Changing a minibinder against an HPt domain

The target is an HPt (histidine-containing phosphotransfer) domain-containing protein from Pseudomonadota.

Target sequence: MKGAVDLDHLCRYTGGDEALNAEVLKLFDDQVTDMVGRLNAVLDARDAKSWRQITHTLKGAARGIGAFKFADMAAAAEPIDLISDRMSAAAAIENLTTTSAEVRSFIRDYLARAS

Starting binder sequence: SNSSLTEDFDDNPNVPEETKKKLEKELSKIVKAQLKILRALKAGDKKEYKKYKKYVDEKAKEYEKKLKYYGIKSAGVQIFNLLQKAIKELEKLQ

This is the structural model for those sequences.
């Protein structure tokens, strides 16, 4: 079964240090929670610039830790026109929220095992 | 596309395996230093902050030059960027 985070990918760039992995994953957890949490207000304001900045950052951060399903959702969200495709943007927020919860559950389990 | 190019991961088959291992170790040291910067900012430790900020600034430039030399687009830049974002956010709180 594929996990929400590809640890082999992450370990490639952290050198396999479990404490380093844990710290990087905690930082991602904080950032994804903050950024996904902002998207509804950004959509309501039709703020296309902020929408693209947030989804672009989420995509890059997710690829960095190996959260490739989440990264794909962020990539799909990035080009959505907030004016003409508002319902697609709302669905994208829901998908990002759901997949971020999967990544956060993986991180929680990882941190519990590392203790 | 933007000038970052950091979103793509590319495993360059022309890079010797021992060179890949060296680069991965260098990135790991940079990431460790970035985490020390974050801890120093949280603790208000200006001496540690300045030490590791200088180290990261210098070593990240060297690492990027090596990636360009070998034609590697590297997902490791994405991890570096994640940590730099966290550092910049804490620096604003100073």
């Amino acid at each position: 079964m594929k996990g929400a985070v590809d640890l082999d990918h992450l370990c490639r760039y952290t050198g396999g240090d479990e404490a380093l992995n844990a710290e990087v994953l905690k930082l991602f957890d904080d950032q994804v929670t903050d950024m996904v949490g902002r998207l509804n207000a950004v959509l309501d304001a039709r703020d296309a610039k902020s929408w693209r900045q947030i989804t672009h950052t989420l995509k890059g951060a997710a690829r960095g830790i190996g959260a490739f399903k989440f990264a794909d959702m962020a990539a799909a969200a990035e080009p959505i026109d907030l004016i003409s495709d508002r319902m697609s943007a709302a669905a994208a927020i829901e998908n990002l929220t759901t997949t971020s919860a999967e990544v956060r559950s993986f991180i929680r389990d990882y941190l519990a095992r590392a203790s | 596309s933007n000038s970052s190019l950091t979103e793509d991961f590319d495993d360059n088959p022309n890079v010797p395996e021992e060179t890949k291992k060296k680069l991965e170790k260098e990135l790991s040291k940079i990431v460790k230093a970035q985490l020390k910067i974050l801890r120093a900012l949280k603790a208000g430790d200006k001496k540690e902050y300045k030490k590791y900020k200088k180290y990261v600034d210098e070593k990240a430039k060297e690492y990027e030059k090596k990636l360009k030399y070998y034609g590697i687009k590297s997902a490791g830049v994405q991890i570096f960027n994640l940590l730099q974002k966290a550092i910049k956010e804490l620096e604003k709180l100073q």

Every structure and binding effect described here is a computational prediction, not a measurement.

The first mutant carries F9D and A75S, and its predicted affinity about matches that of the reference, meaning the best design so far, here the starting binder. Binder F9, in a loop, and A75, in helix 4, only graze target Y13, and neither replacement holds a steady contact. Binder E24 also stops resting against target R12. The old side chains contribute little contact, which may be why losing them costs little. Neither change is kept.

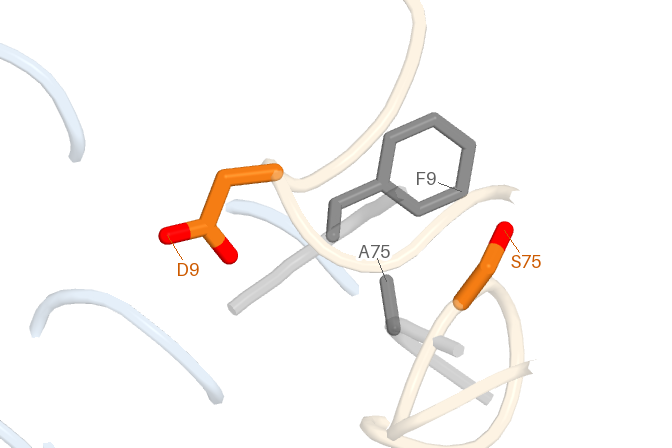
F9D and A75S, with the old binder laid onto the new pose, old side chains gray and new ones orange; target residues, blue in the close-ups, are too distant to be drawn here. The close-ups each come from a single predicted structure, whose polar contacts are dashed; the text counts only contacts that most of the models share.

When V31Y and A75S are introduced together, predicted binding improves. Binder V31, in helix 2, has no steady partner, whereas tyrosine reaches target Y13 and L20, a plausible fit of a ring to aromatic and aliphatic surface. S75 brushes target H9, Y13, R63 and G64. Binder K32 gains contact with target D17, while binder R39 loses its salt bridge to target E23. Tyrosine makes the more visible difference, but it is not tested alone. This mutant becomes the reference.

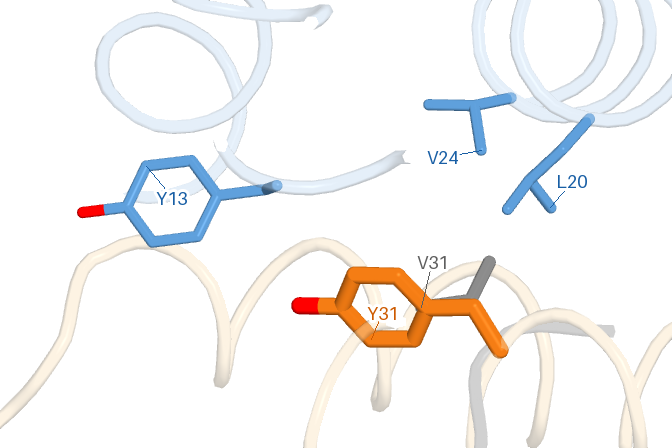
V31Y with target Y13, L20 and V24.

Modeling suggests that with S75H the binder gains affinity. Serine lightly touches target H9, Y13, R63 and G64, and histidine only skims Y13, so the contacts do not explain the gain. Because this is a single change, however, the credit belongs to position 75. H75 is carried forward.

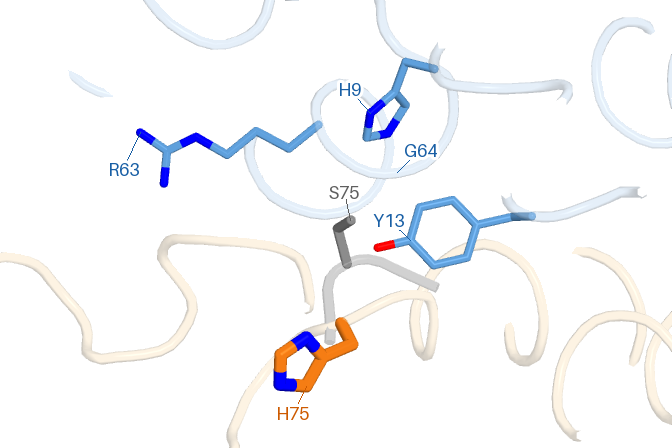
S75H with target H9, Y13, R63 and G64.

The mutant with T6Q and Y31V has far lower predicted affinity than the reference. Binder position 6, in helix 1, has no steady target contact either way. Returning to valine at 31 trades the ring's contacts with target Y13 and L20 for a faint touch on Y13. Binder D10 and E24 lose their salt bridges to target R12, and binder I79 leaves target V24, although R39 regains its bridge to target E23. Valine probably suits this site poorly, but T6Q may share the blame. The reference stands.

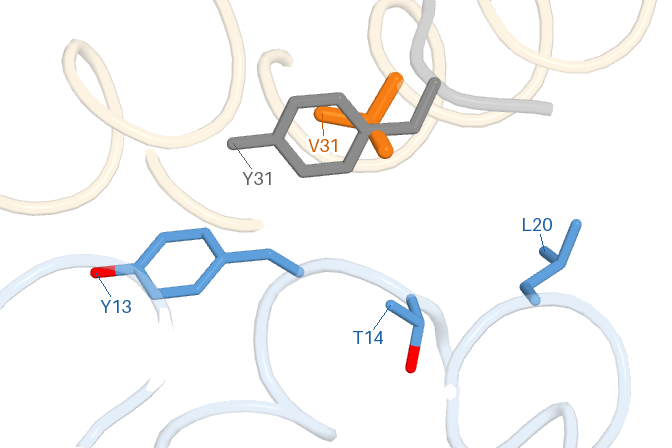
Y31V with target Y13, T14 and L20.

With L38A and L83F, binding is predicted to weaken sharply. Binder L38, in helix 2, lies against target E23, while alanine only grazes target L20. In helix 4, L83 nestles against target V24 and L27; phenylalanine keeps V24 but meets target Y13 and T14, and the binder adopts a different pose. These new contacts therefore belong to another arrangement. Either the lost bulk at 38 or the added bulk at 83 could unseat the helices, and both changes are dropped.

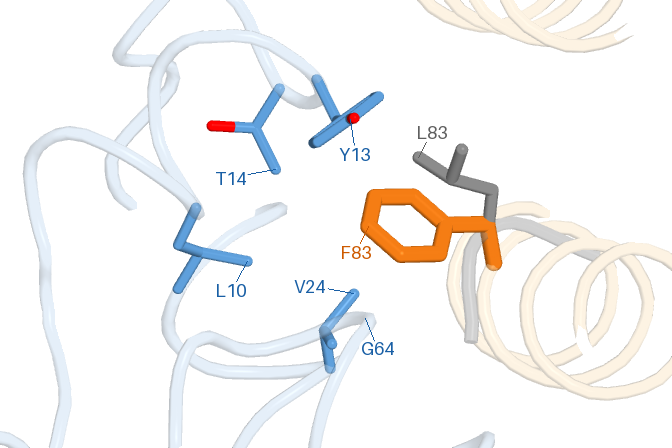
L83F with target L10, Y13, T14, V24 and G64, the old binder laid onto the new pose.

Modeling suggests that the binder retains its affinity upon D10E. This loop residue forms a salt bridge with target R12 as either acid, and the longer glutamate also lies along the arginine. The charge pairing seems indifferent to the extra length. D10 stays.

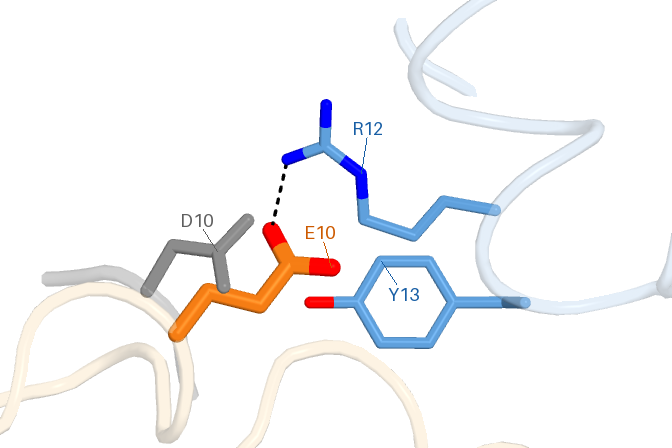
D10E with target R12 and Y13.

The L27Y mutant shows a large drop in predicted affinity. Both leucine and tyrosine at this helix 2 position of the binder press against target Y13, but with tyrosine the pose shifts. Binder Y31 gains a hydrogen bond to the backbone of target G64, while binder D10 and E24 lose their hold on target R12. The larger ring probably cannot fit without moving the binder, and a new hydrogen bond does not make up for that. Leucine stays.

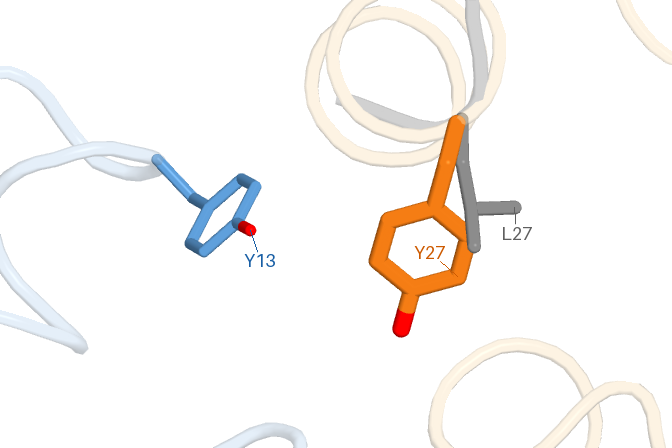
L27Y with target Y13, the old binder laid onto the new pose.

When N2D and I79V are introduced, predicted binding is much weaker. Binder N2, in helix 1, brushes target R63, and aspartate makes no steady contact despite its complementary charge. I79, in helix 4, sits among target Y13, V24 and G64. Valine, one carbon smaller, no longer reaches Y13, and the salt bridge from binder D10 to target R12 also disappears. An underfilled hydrophobic site is a likely cause, though N2D cannot be excluded. Neither change is kept.

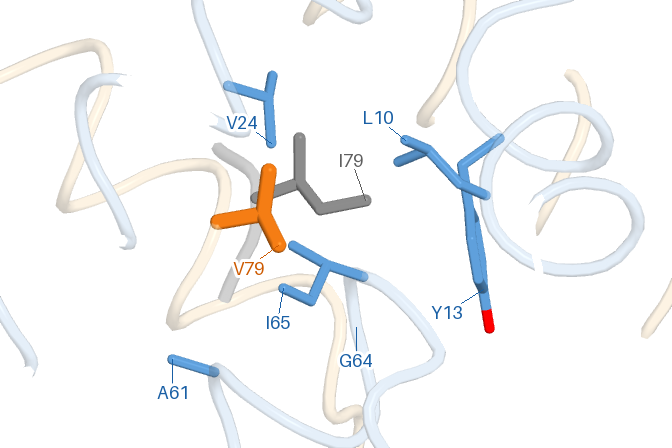
I79V with target L10, Y13, V24, A61, G64 and I65.

Modeling suggests that L5A and Y31Q together raise affinity. In helix 1, binder L5 grazes target R63, whereas alanine settles against target F68. Glutamine at 31 keeps target L20 but gives up Y13, and binder S28 now meets target T14. Smaller side chains may let the surfaces sit closer, although the two effects cannot be separated. An aromatic ring at 31 is evidently not required. This mutant becomes the reference.

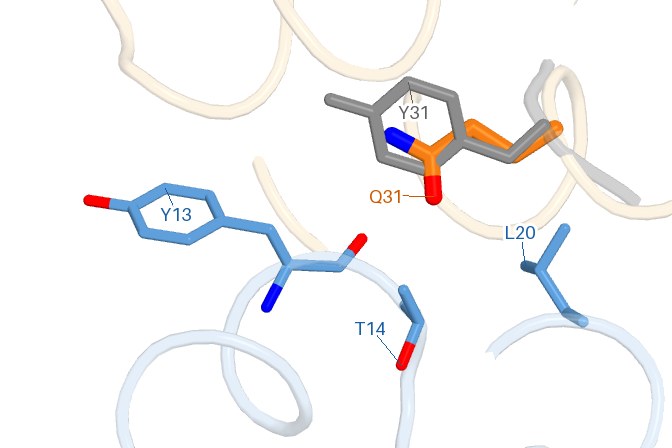
Y31Q with target Y13, T14 and L20.

The mutant with Q31L and D45N has higher predicted affinity than the reference. Where binder Q31 contacts only target L20, leucine spans target Y13, T14 and L20, plausibly a good match for this largely nonpolar patch. Binder L82 gains target L27, while binder L83 loses target L20. Loop position 45 has no steady target contact before or after, so leucine is the likelier contributor, without being isolated. Both changes are carried forward.

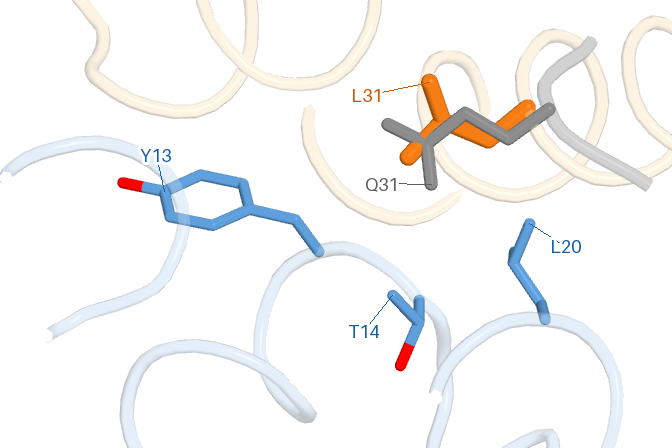
Q31L with target Y13, T14 and L20.

Introducing A5R and A86I greatly weakens predicted binding. Binder A5 has no steady contact in the current reference, so its touch on target F68 is not a dependable one. Arginine reaches F68 and forms a salt bridge with target D6, and neighboring binder S4 gains hydrogen bonds with target R63 and D72. In helix 4, isoleucine at 86 contacts target L27 as alanine does, but binder L82 loses that same residue. The bulkier isoleucine may prop the helix away, or arginine may pull the binder out of place. Despite the added contacts, the mutant is set aside.

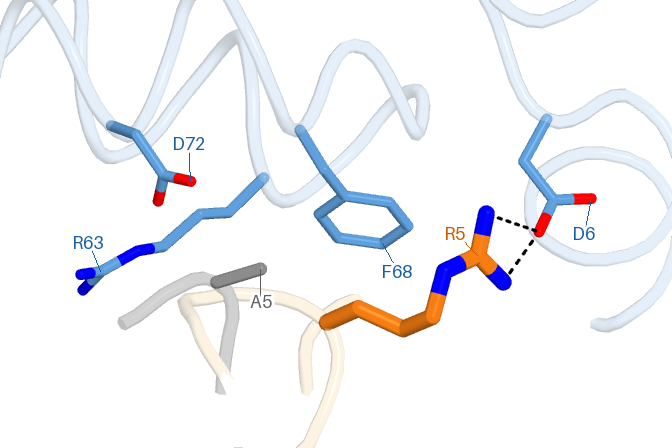
A5R with target D6, R63, F68 and D72.

Modeling suggests that the binder loses affinity upon L35V and K85Y. Binder L35, in helix 2, covers target A19, L20 and E23, while the shorter valine keeps only E23. Position 85, in helix 4, just brushes target Q31 as either lysine or tyrosine. Lost nonpolar contact at 35 is the simplest reading, though the changes are not separated. The reference stands.

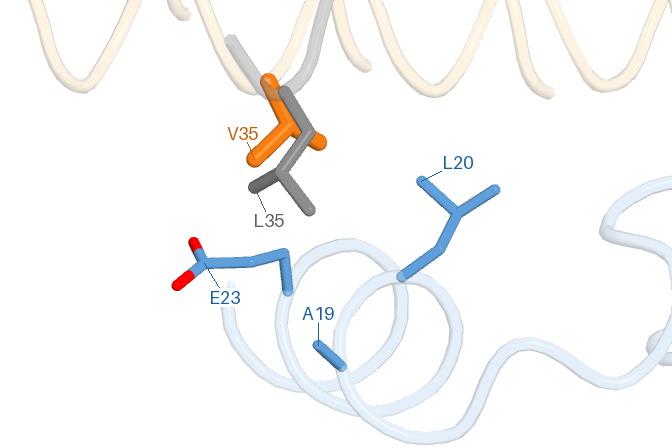
L35V with target A19, L20 and E23.

The mutant with S1R and K42E roughly matches the reference in predicted affinity. The binder's first residue has no steady target contact in either form. K42, in helix 2, barely reaches target E23, and glutamate places a like charge near it. That should be unfavorable, but a peripheral side chain may be free enough to avoid much penalty. Neither change is kept.

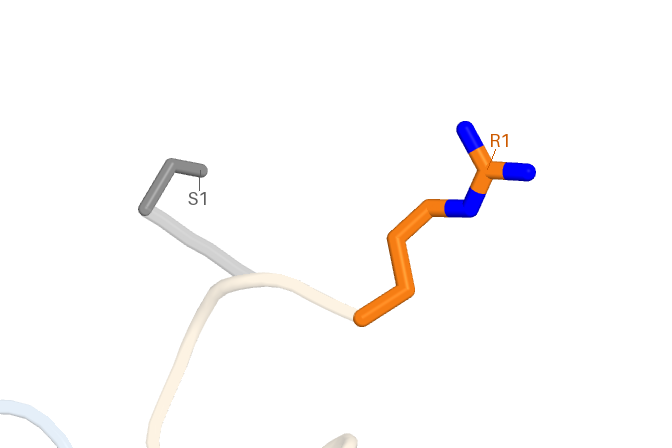
S1R, with the old binder laid onto the new pose and no target residue near enough to be drawn.

When G76M is introduced, predicted binding falls steeply. Binder G76, in helix 4, lies just at the edge of target Y13, and methionine presses against that ring. Binder Q78 gains target A61, but binder S28 loses target T14. Glycine probably leaves room that the close approach of these helices needs, so an added side chain acts as a wedge. G76 stays.

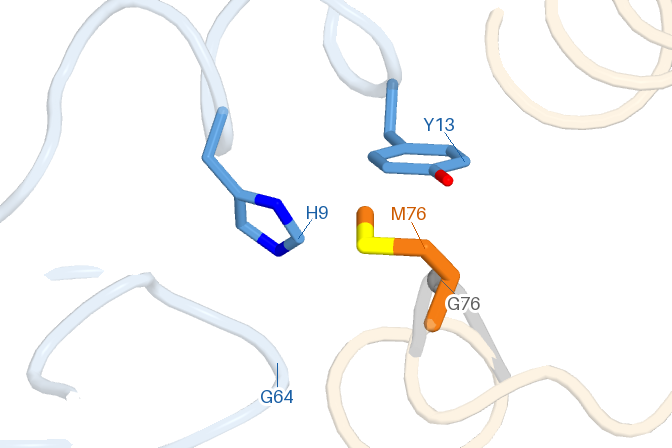
G76M with target H9, Y13 and G64.

Modeling suggests that with L31G and H75Q the binder keeps about the same affinity. Glycine gives up leucine's contacts with target Y13 and T14 and hardly touches L20. In this reference, binder H75 lies against target H9, Y13 and R63, and glutamine keeps only R63. Meanwhile, binder S28 forms a backbone-to-backbone hydrogen bond with target Y13, and binder L83 regains target L20. Closer approach may compensate for the lost side chains. This tempers the earlier reading of position 31: bulk is not essential there, at least alongside Q75. The reference is unchanged.

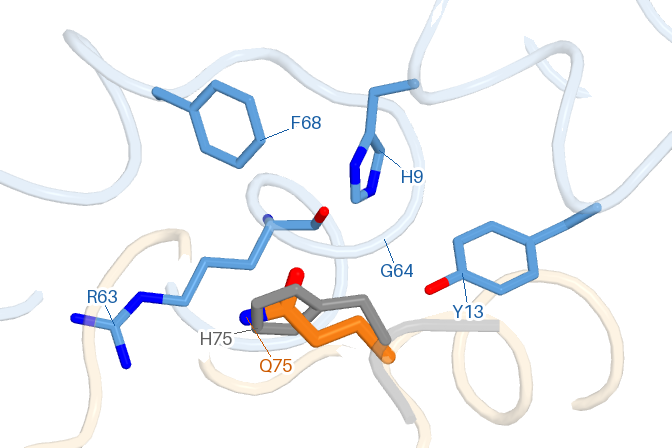
H75Q with target H9, Y13, R63, G64 and F68.

The Q78Y mutant is level with the reference in predicted affinity. Either side chain at this helix 4 position of the binder rests on target G60. The ring finds no additional partner, which suggests a site with room to spare but little to gain. Q78 stays.

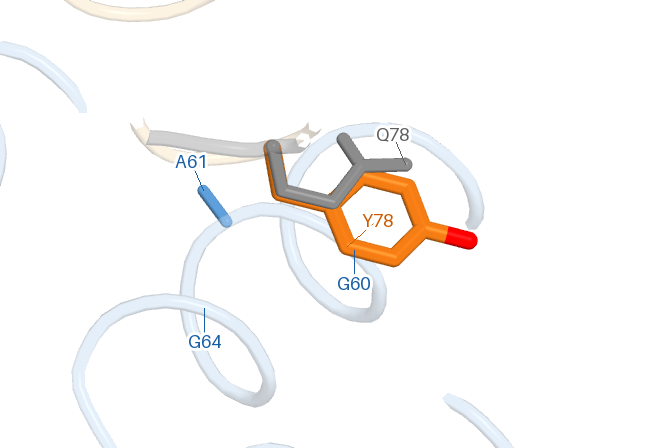
Q78Y with target G60, A61 and G64.

With L38P and L82Y, predicted binding is far weaker. Proline loses the contact of binder L38 with target E23 and is likely to distort helix 2. Binder L82, in helix 4, fits among target V24, L27, F28 and Q31. Tyrosine trades V24 for target A61 and hydrogen bonds to Q31 and to the backbone of L27 and F28. The pose shifts, separating binder L35 from target A19 and binder I79 from target V24. A disturbed helix or an oversized ring could be responsible, and neither change is kept.

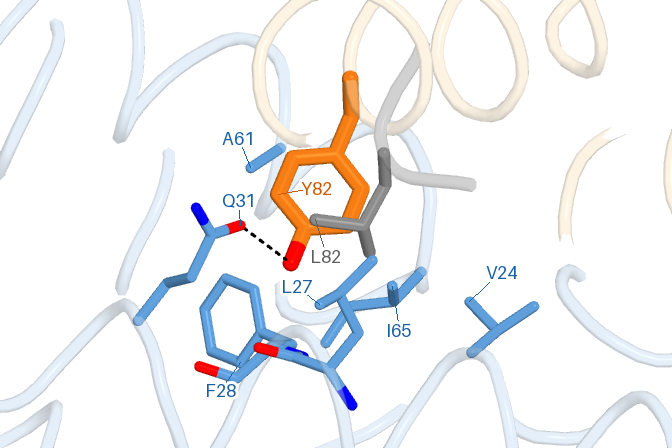
L82Y with target V24, L27, F28, Q31, A61 and I65.

Modeling suggests that L82Q and L83I cost the binder affinity. Glutamine at 82 keeps target L27 and F28 but loses V24 and Q31, and isoleucine at 83 keeps target V24 but loses L27. Binder D10 regains its salt bridge with target R12, which is not enough. A polar amide and a differently branched side chain probably cover this hydrophobic surface less well than the leucines do, though their shares are unknown. Both leucines stay.

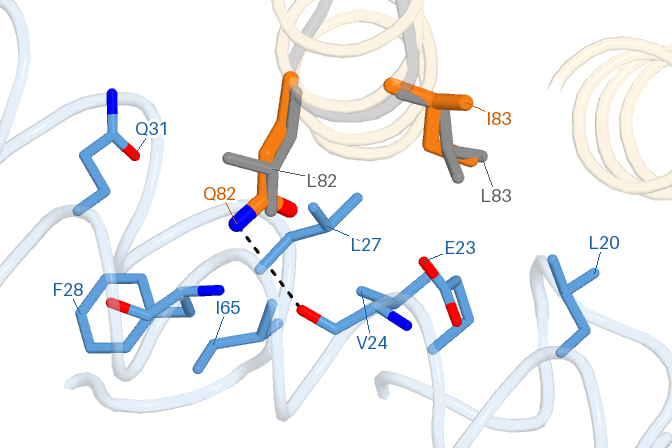
L82Q and L83I with target L20, E23, V24, L27, F28, Q31 and I65.

The best design overall is the reference reached with Q31L and D45N. It differs from the start by L5A, V31L, A75H and D45N, and is predicted to bind far better, with a confidently modeled interface.

Final binder sequence: SNSSATEDFDDNPNVPEETKKKLEKELSKILKAQLKILRALKAGNKKEYKKYKKYVDEKAKEYEKKLKYYGIKSHGVQIFNLLQKAIKELEKLQ

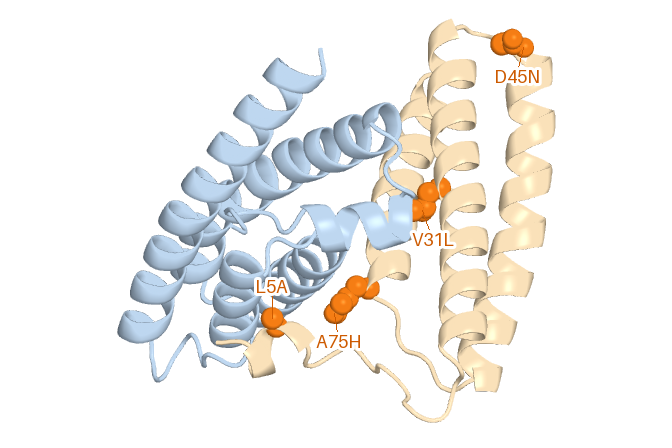
The whole final complex, with the target pale blue, the binder pale orange and the side chains that differ from the start as orange spheres.

The predictions favor a binder that lays closely fitting, mostly aliphatic side chains from helices 2 and 4 over target Y13, L20, V24, L27 and F28. In helix 2, they favor leucine at binder 27 against target Y13, at 35 over target A19, L20 and E23, and at 38 beside E23. Leucine at 31 covers target Y13, T14 and L20, but this position accepts varied side chains, with valine the least favored. In helix 4, they favor histidine over serine at 75, near target H9, Y13 and R63, then glycine at 76, isoleucine at 79, leucines at 82 and 83, and alanine at 86. Position 78 takes glutamine or tyrosine. At the rim, the final model pairs binder E7 and D8 with target R63 and binder E24 with target R12, so acids appear to suit those sites.

The clearest things to avoid, according to the predictions, are tyrosine at binder 27 and methionine at 76, both beside target Y13. Paired changes also argue, less directly, against shortening 35, 38 or 79, placing proline in helix 2, enlarging 82, 83 or 86, and making 82 polar. Throughout, the predictions favor preserving the fit of the two helices over adding hydrogen bonds or salt bridges that come with disturbing it.